A nanobody against a Bacillus methylated-DNA--protein-cysteine methyltransferase

A proline in a loop near the target's amino terminus offered a nonpolar ring and a backbone oxygen, with a partly acidic helix nearby. This site belonged to a Bacillus DNA repair protein, methylated-DNA--protein-cysteine methyltransferase, and the binder was a nanobody. Nothing was measured in a laboratory: all structures and effects were computed.

Target: MGFYIEMTSPFGQAYIVEENNHITHLLFEKEELKQLQQDGLELRPAETELLKEAKRQLEEYFQGERKTFTLPLRQDGTPFQKKVWEALQSIPYGESRSYLDIACAVGNPKAVRAIGQANKRNALPILIPCHRVIGKNRSLTGYSGNETDKKAVLLDIENIAYKGK

Starting nanobody: QVQLQESGGGLVQPGGSLRLSCAASGTTISRNFLGWYRQAPGKERELVASITKRGITFYAESVEGRFTISRDNVKNTLYLQMNSLKPEDTAMYYCRDRNANSWGQGTQVTVSS

Predicted complex (target, then binder):
């Protein structure tokens, strides 16, 4: 049993998902929400106290007023993926890291491609700050069209320098 | 008191152009995170375009390449230039200032032959 709340984001309608008193997903497409249901998650719209708090913290982030989140998060994955997501959470607001930096932090400097895949599997963007990992020469490579635009907005919110396209 | 006043809507033929304006008072929009949203009857409000404090823009896929968000800091006004209009662009258009947590009252755009 899961619950979700909608919010109006700078990227369109967003959906915040809670399961078992943890935030599990932040989605920007309704089709992603439908996919969770097709995968067997029963979802109901609800304004739980946790979902209201998550919405409030995200609104404050987009306003430039919040730099850290205090939400219980849960994201299932392989042990390697979880190490990557933990390393991402260690990147302070307003700072960036290279993919190599993250690969070294998880103890496998040769795993740069796998870091990129773990970033793409991140169901909690912003809350687990995959946007703070920037490609070689501080470019936005590795993201496609719409996702590159979202990343650029997030980097601007946090005043993180990057090379534009 | 923050106030956002949209204007520039109207009736236009498919393929036509309109420019929407959102005049702001009670806030200086030059450093604010702003956007245009739209709502058609019976549908949810959806993003059209956003612009950050430093001018980074984001567009909904349905309007990318046809619409341009911009602002004039001297006039304290947000714009939406809409080109190549289609019937599915028919909606009430609202401006949003995230820093002021404010919405405008909306301006109607109708694209019909």
């Amino acid at each position: 049993m899961g619950f979700y709340i909608e919010m109006t984001s700078p990227f369109g309608q967003a959906y915040i998902v809670e399961e078992n008193n943890h935030i599990t997903h932040l989605l920007f497409e309704k089709e992603e929400l439908k996919q969770l249901q097709q995968d067997g998650l029963e979802l109901r719209p609800a304004e739980t106290e946790l979902l209201k708090e998550a919405k409030r913290q995200l609104e404050e982030y987009f306003q430039g007023e919040r730099k850290t989140f205090t939400l219980p998060l849960r994201q299932d994955g392989t042990p390697f993926q979880k190490k990557v997501w933990e390393a991402l959470q260690s990147i302070p607001y307003g700072e960036s890291r290279s993919y190599l930096d993250i690969a070294c932090a998880v103890g496998n400097p040769k795993a740069v491609r796998a870091i990129g895949q773990a970033n793409k599997r991140n169901a909690l963007p912003i809350l687990i700050p995959c946007h703070r990992v920037i490609g070689k020469n501080r470019s936005l490579t590795g993201y496609s069209g719409n996702e590159t635009d979202k990343k650029a907005v997030l980097l601007d919110i946090e005043n993180i320098a990057y090379k534009g396209k | 008191q923050v106030q956002l006043q949209e204007s520039g809507g109207g009736l236009v033929q498919p393929g036509g152009s309109l420019r929407l304006s959102c005049a702001a008072s009670g806030t200086t929009i030059s450093r604010n995170f702003l956007g245009w949203y739209r709502q058609a009857p019976g549908k949810e409000r959806e993003l059209v375009a956003s612009i950050t404090k430093r001018g980074i823009t984001f567009y909904a896929e349905s309007v990318e390449g046809r619409f341009t968000i911009s602002r004039d800091n001297v006039k304290n006004t947000l714009y939406l230039q809409m080109n190549s209009l289609k019937p599915e662009d028919t909606a009430m258009y609202y401006c949003r200032d995230r820093n002021a947590n404010s919405w405008g009252q909306g301006t109607q755009v109708t694209v019909s032959s």

Numbering ran sequentially along each chain, without an antibody scheme. The proline, P10, was flanked by the binder's F33, L47, S50 and R98, while the binder's CDR2 loop lay along the target helix bearing V153 and D156. Each trial mutated the reference, the best nanobody up to that point.

Trial 1 introduced S50V, K53N and F58W, and computed binding fell sharply. No reliable complex emerged. In CDR2, S50 had hydrogen-bonded to the backbone of the target's P10, which a valine side chain cannot do. F58 had rested against the target's F11, N146, D149 and K150, where tryptophan may have been too bulky.

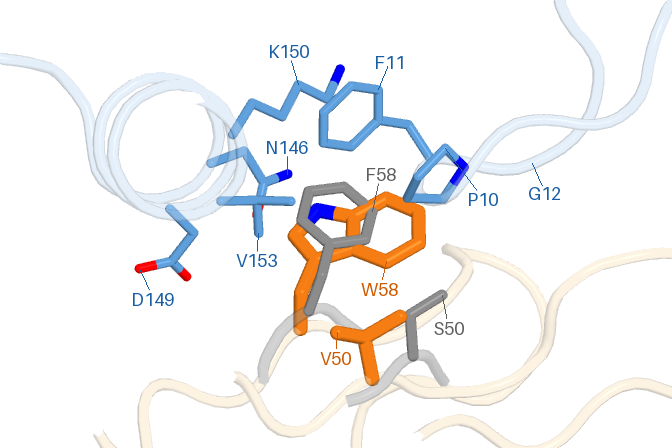
F58W and S50V near the target's P10, F11 and K150, with old side chains gray, new ones orange and target residues blue. These views use one predicted model apiece and draw its polar contacts as dashes; the text goes by what most predictions agree on, which may be fewer bonds.

F33V, F58P and R96K, in trial 2, gave a much poorer predicted binder with no dependable pose. F33, in CDR1, had covered the target's P10, F62, V153 and I157. Removing both aromatic rings probably cost nonpolar contact, whereas the binder's R96 had had no steady partner to lose.

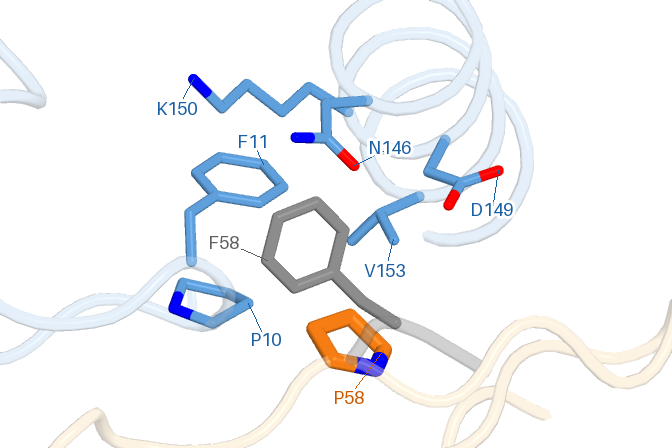
F58P beside the target's F11, N146, D149 and K150.

In trial 3, I56Y with N99F was expected to hurt greatly, and the binder's placement became uncertain. I56 had fitted against the target's A152, V153 and D156, and N99, in CDR3, had hydrogen-bonded to the backbone of its Q63. Either new ring may have crowded its position.

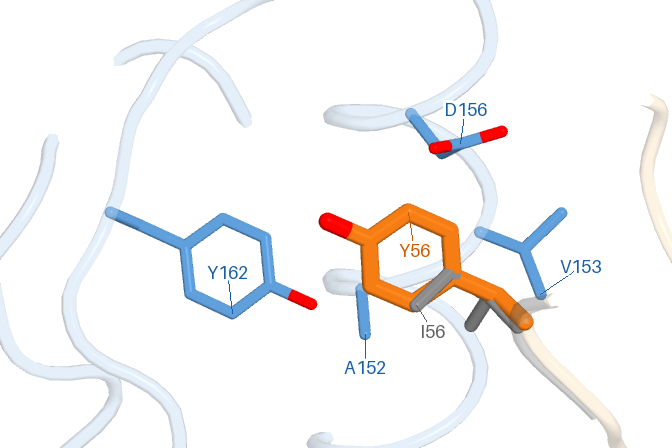
I56Y, laid onto the earlier pose, near the target's A152, V153 and D156.

Trial 4 paired S50T with R98Y, and computed binding went up. T50 still touched the target's P10, though without serine's hydrogen bond. Y98 gave up arginine's bonds to the backbone of the target's T8 and S9 and lay against P10 and F62, a surface that plausibly suited an aromatic ring. The binder's F33 lost contact with F62, while its N101 reached the target's Q63. Both mutations entered the reference.

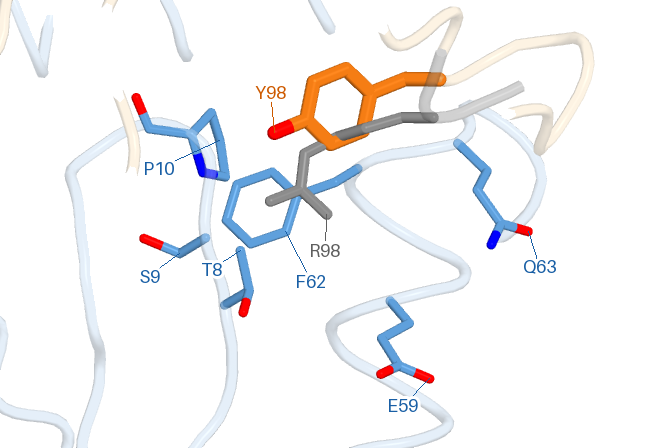
R98Y among the target's T8, S9, P10 and F62.

With F33Y, R54L and I56L in trial 5, computed binding dropped steeply. No pose could be trusted. Leucine could not keep R54's salt bridge to the target's D156, and tyrosine added a hydroxyl where F33 had met the target's nonpolar P10, V153 and I157. Either change might have contributed, as might the altered branching at binder position 56.

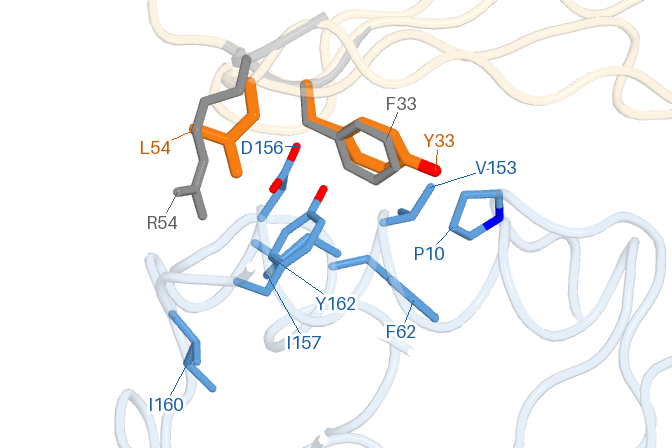
F33Y and R54L, laid onto the earlier pose, near the target's P10, D156 and I157.

Trial 6 combined F33Y, I56D and N101Y into a far poorer predicted binder, again without a settled pose. Aspartate placed a negative charge where I56 had touched the target's D156, inviting repulsion, and tyrosine replaced the N101 amide that had hydrogen-bonded to the target's Q63.

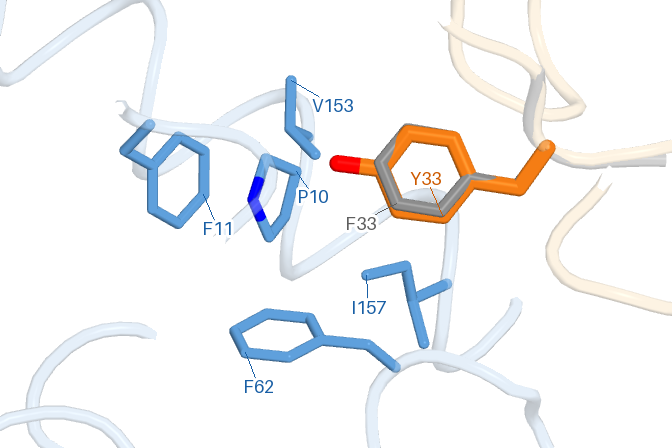
F33Y, laid onto the earlier pose, with the target's P10, F62, V153 and I157.

F58N and Y98P, in trial 7, were expected to hurt severely. The nanobody adopted a different pose, with N58 against the target's P10, F11 and G12 and P98 against its I157. The two rings had apparently helped fix the earlier orientation.

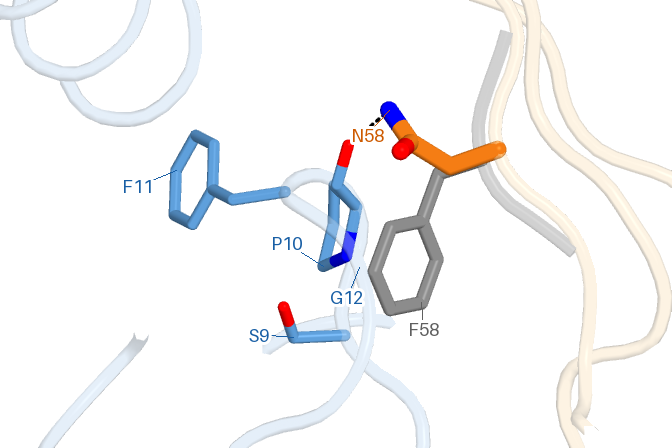
F58N by the target's P10, F11 and G12, with the old binder laid onto the new pose.

Trial 8 made K53N and Y98R, and computed binding went far down, leaving no credible pose. K53 had hydrogen-bonded to the target's N159, perhaps beyond an asparagine's reach, and Y98 had covered its P10 and F62. Arginine at 98 had been compatible with the starting pose, so its return alone was an incomplete explanation.

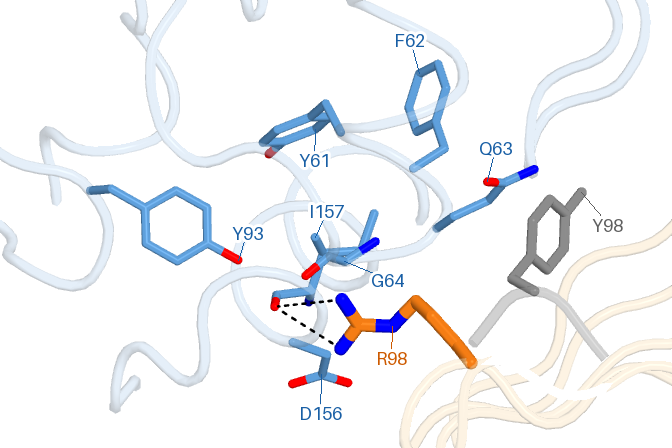
Y98R near the target's F62, Q63 and I157.

In trial 9, F33W, F58Y and Y98W produced a better predicted binder. Y58 kept phenylalanine's contacts and added a hydrogen bond to the target's N146. W98 spread across the target's T8, S9, P10 and F62, while W33 left P10 and V153 to touch F62, G64 and I157 and bond to the F62 backbone. The binder's T50 also gained a hydrogen bond to the P10 backbone. All three mutations were carried forward, their individual contributions unresolved.

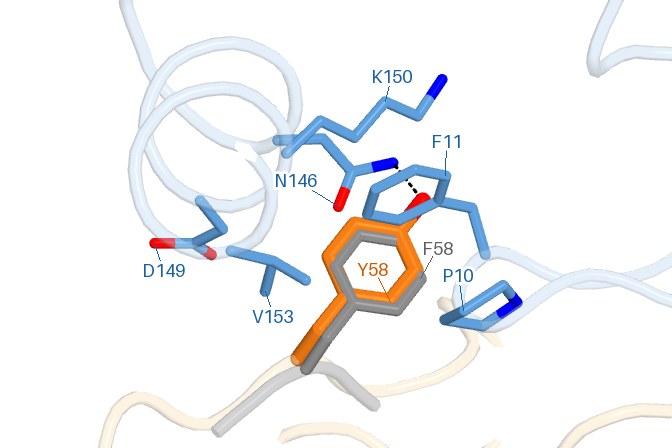
F58Y against the target's F11, N146, D149 and K150.

K53R and R54L, in trial 10, lowered computed binding. L54 still touched the target's D156 but lost the salt bridge, which R53 took over while giving up lysine's hydrogen bond to the target's N159. Moving the bridge seemed an imperfect substitute, even though it removed R54's charge from beside the target's positive K165.

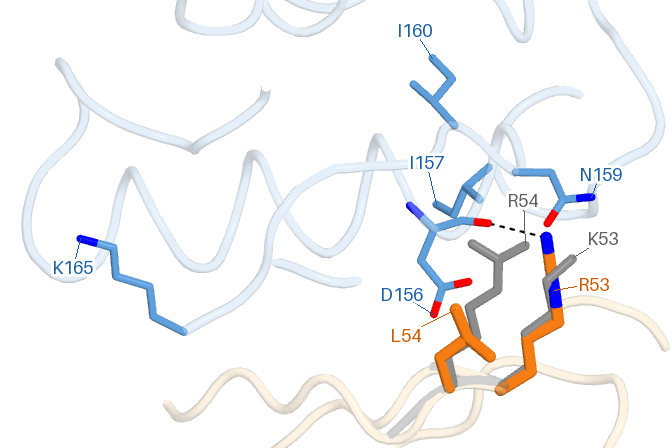
R54L and K53R around the target's D156, N159 and K165.

Trial 11 tested T50A with T52N, which was expected to hurt badly. The complex was no longer well defined. The binder's T50 had hydrogen-bonded to the target's P10 backbone, and its T52 to D156 while touching V153. Alanine lacks a hydroxyl, and asparagine probably could not reproduce threonine's compact mix of polar and nonpolar contact.

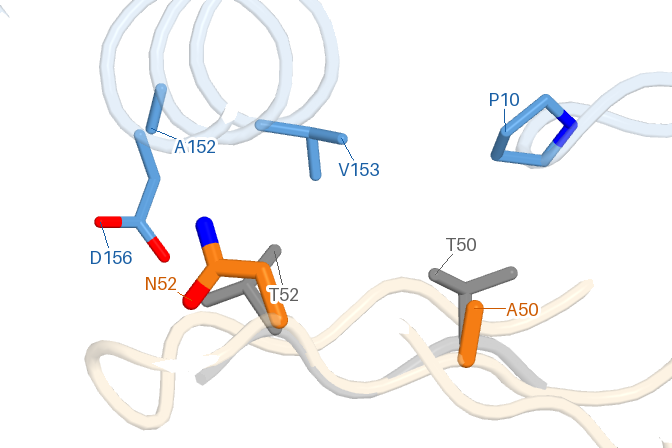
T52N and T50A, laid onto the earlier pose, near the target's P10, V153 and D156.

After T52I, R54W and W98T in trial 12, the nanobody was a much poorer predicted binder. Its pose shifted: I52 met the target's I157, W54 its G64, and T98 only its T8. Neither new side chain in CDR2 kept a bond to the target's D156, which may have freed the loop to slide.

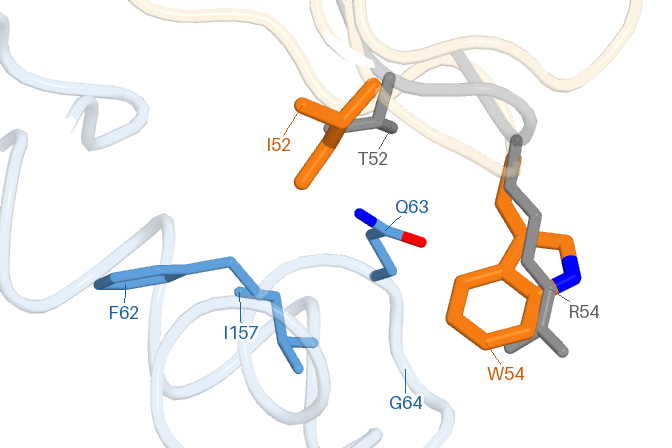
R54W and T52I near the target's G64 and I157, with the old binder laid onto the new pose.

Trial 13 brought together T52N, Y58L and W98H, and computed binding declined heavily. No convincing arrangement remained. Leucine could not supply Y58's hydrogen bond to the target's N146, histidine offered the target's P10 less surface than tryptophan, and T52's hydroxyl was gone.

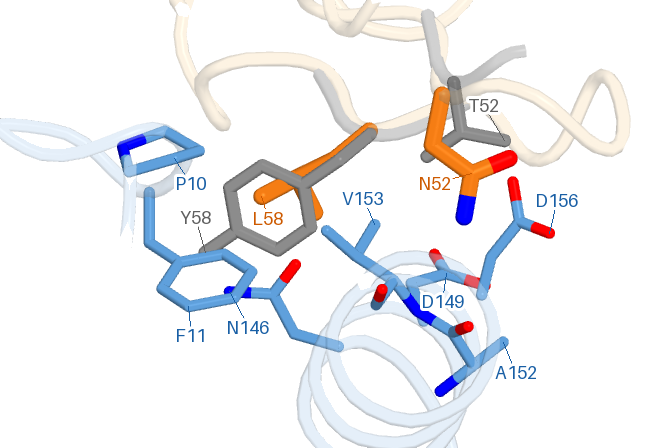
Y58L and T52N, laid onto the earlier pose, near the target's F11, N146 and D156.

T52G, I56L and Y58P, in trial 14, made a far poorer predicted binder whose position was unresolved. Glycine left no side chain for the target's V153 and D156, and proline removed the ring beside its F11 and may have distorted the backbone. The binder's I56 had by then touched only the target's A152.

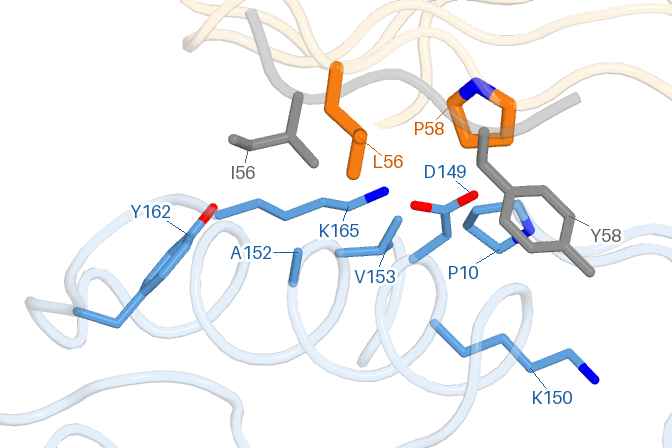
I56L and Y58P near the target's D149, K150 and A152.

In trial 15, T57I, W98L and N101F sent computed binding sharply down, with no reliable pose. T57 had only grazed the target's D149. The likelier causes lay in CDR3, where leucine replaced the broad ring over the target's P10 and phenylalanine could not hydrogen-bond to its Q63.

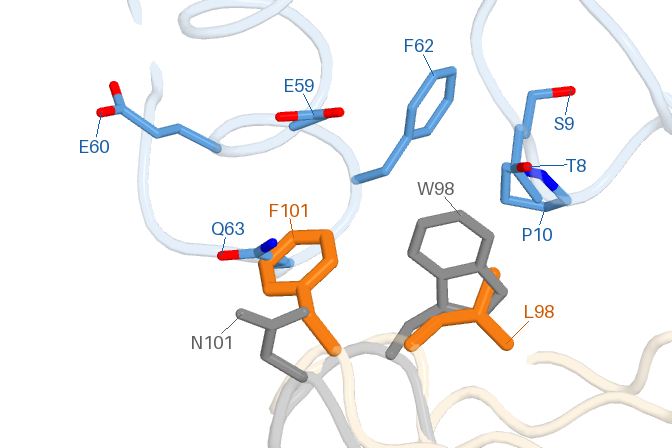
W98L and N101F, laid onto the earlier pose, near the target's P10, F62 and Q63.

Trial 16 combined W33F with I56T and was expected to help. The restored F33 traded tryptophan's contacts with the target's F62 and G64 for P10 and V153, keeping I157. T56 still touched the target's A152, and its hydroxyl hydrogen-bonded to D156 and Y162, suggesting that a small, neutral, polar residue suited this spot. The binder's R54 also gained contact with the target's N159 and K165. The pair passed into the reference, with neither mutation tested alone.

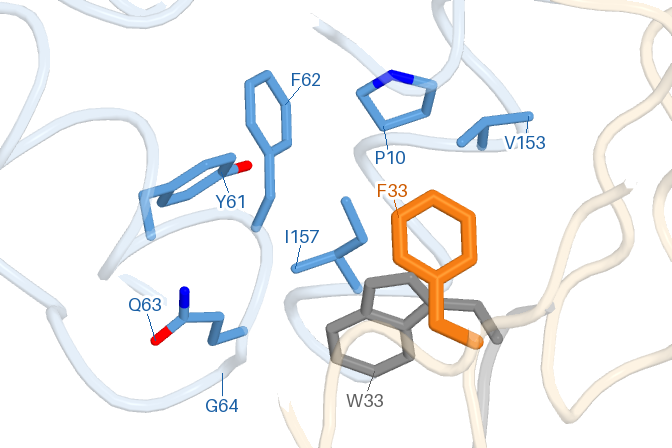
W33F among the target's P10, F62, V153 and I157.

T52N and W98H, in trial 17, reduced computed binding greatly. The nanobody settled differently, with N52 just brushing the target's F11 and G12 and H98 lying on its D149 and V153. The two positions had roughly exchanged sides of the site, presumably because their former anchoring had weakened.

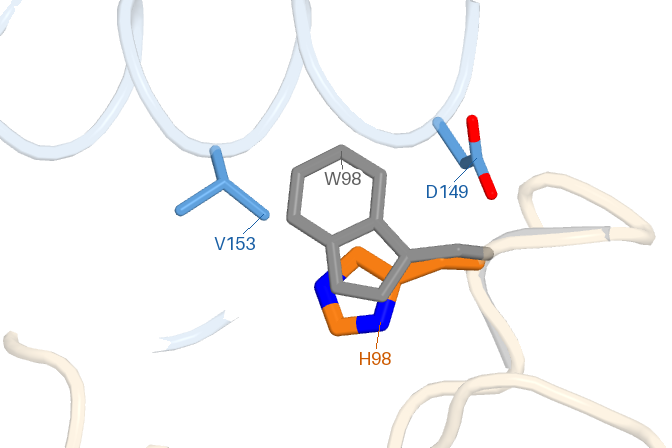
W98H by the target's D149 and V153, with the old binder laid onto the new pose.

Trial 18 introduced W98K and N101S, giving a much poorer predicted binder with no trustworthy pose. Flexible, charged lysine was probably a poor replacement for the ring against the target's P10 and F62, and serine may have been too short to reach its Q63.

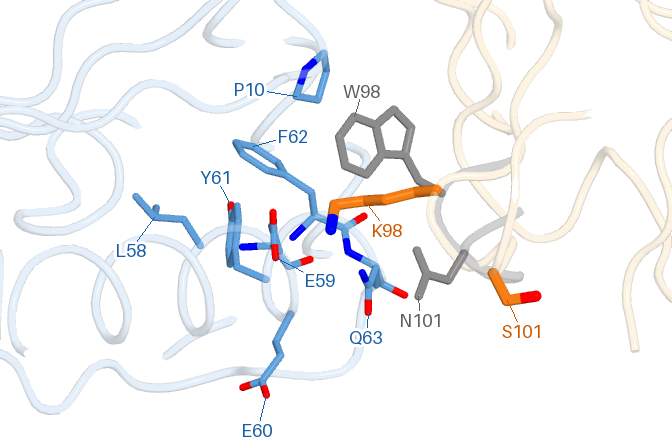
W98K and N101S, laid onto the earlier pose, near the target's P10, F62 and Q63.

The best design was that of trial 16. It differed from the start by S50T, I56T, F58Y and R98W, and was a far better predicted binder with a confidently modelled interface.

Final nanobody: QVQLQESGGGLVQPGGSLRLSCAASGTTISRNFLGWYRQAPGKERELVATITKRGTTYYAESVEGRFTISRDNVKNTLYLQMNSLKPEDTAMYYCRDWNANSWGQGTQVTVSS

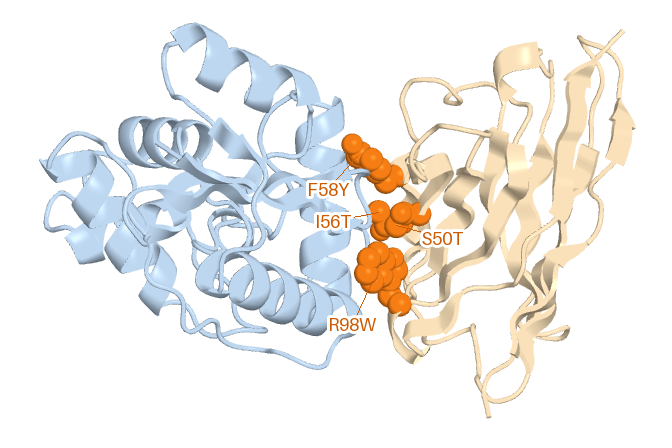
The final complex, with the target pale blue, the binder pale orange and side chains that differ from the start as orange spheres.

The predictions favored aromatic cover around the target's P10: tryptophan at binder position 98, reaching T8, S9 and F62, and phenylalanine at 33, spanning P10, V153 and I157. They favored tyrosine at binder position 58, against the target's F11 and bonded to its N146, and threonine at 50, bonded to the P10 backbone. Around the target's D156 they favored compact hydroxyl side chains at binder positions 52 and 56 and a salt-bridging arginine at 54. The binder's K53, N99 and N101 supplied flanking hydrogen bonds to the target's N159 and Q63, while framework residues Y37, L47 and W103 bordered the target's T8 to G12.

The predictions disfavored designs that removed the rings at binder positions 33, 58 or 98, dropped the hydroxyl at 50 or 52, replaced R54 with a hydrophobic residue, or put an acid or a bulky ring at 56. Every trial changed several residues, so these preferences were inferred from combinations.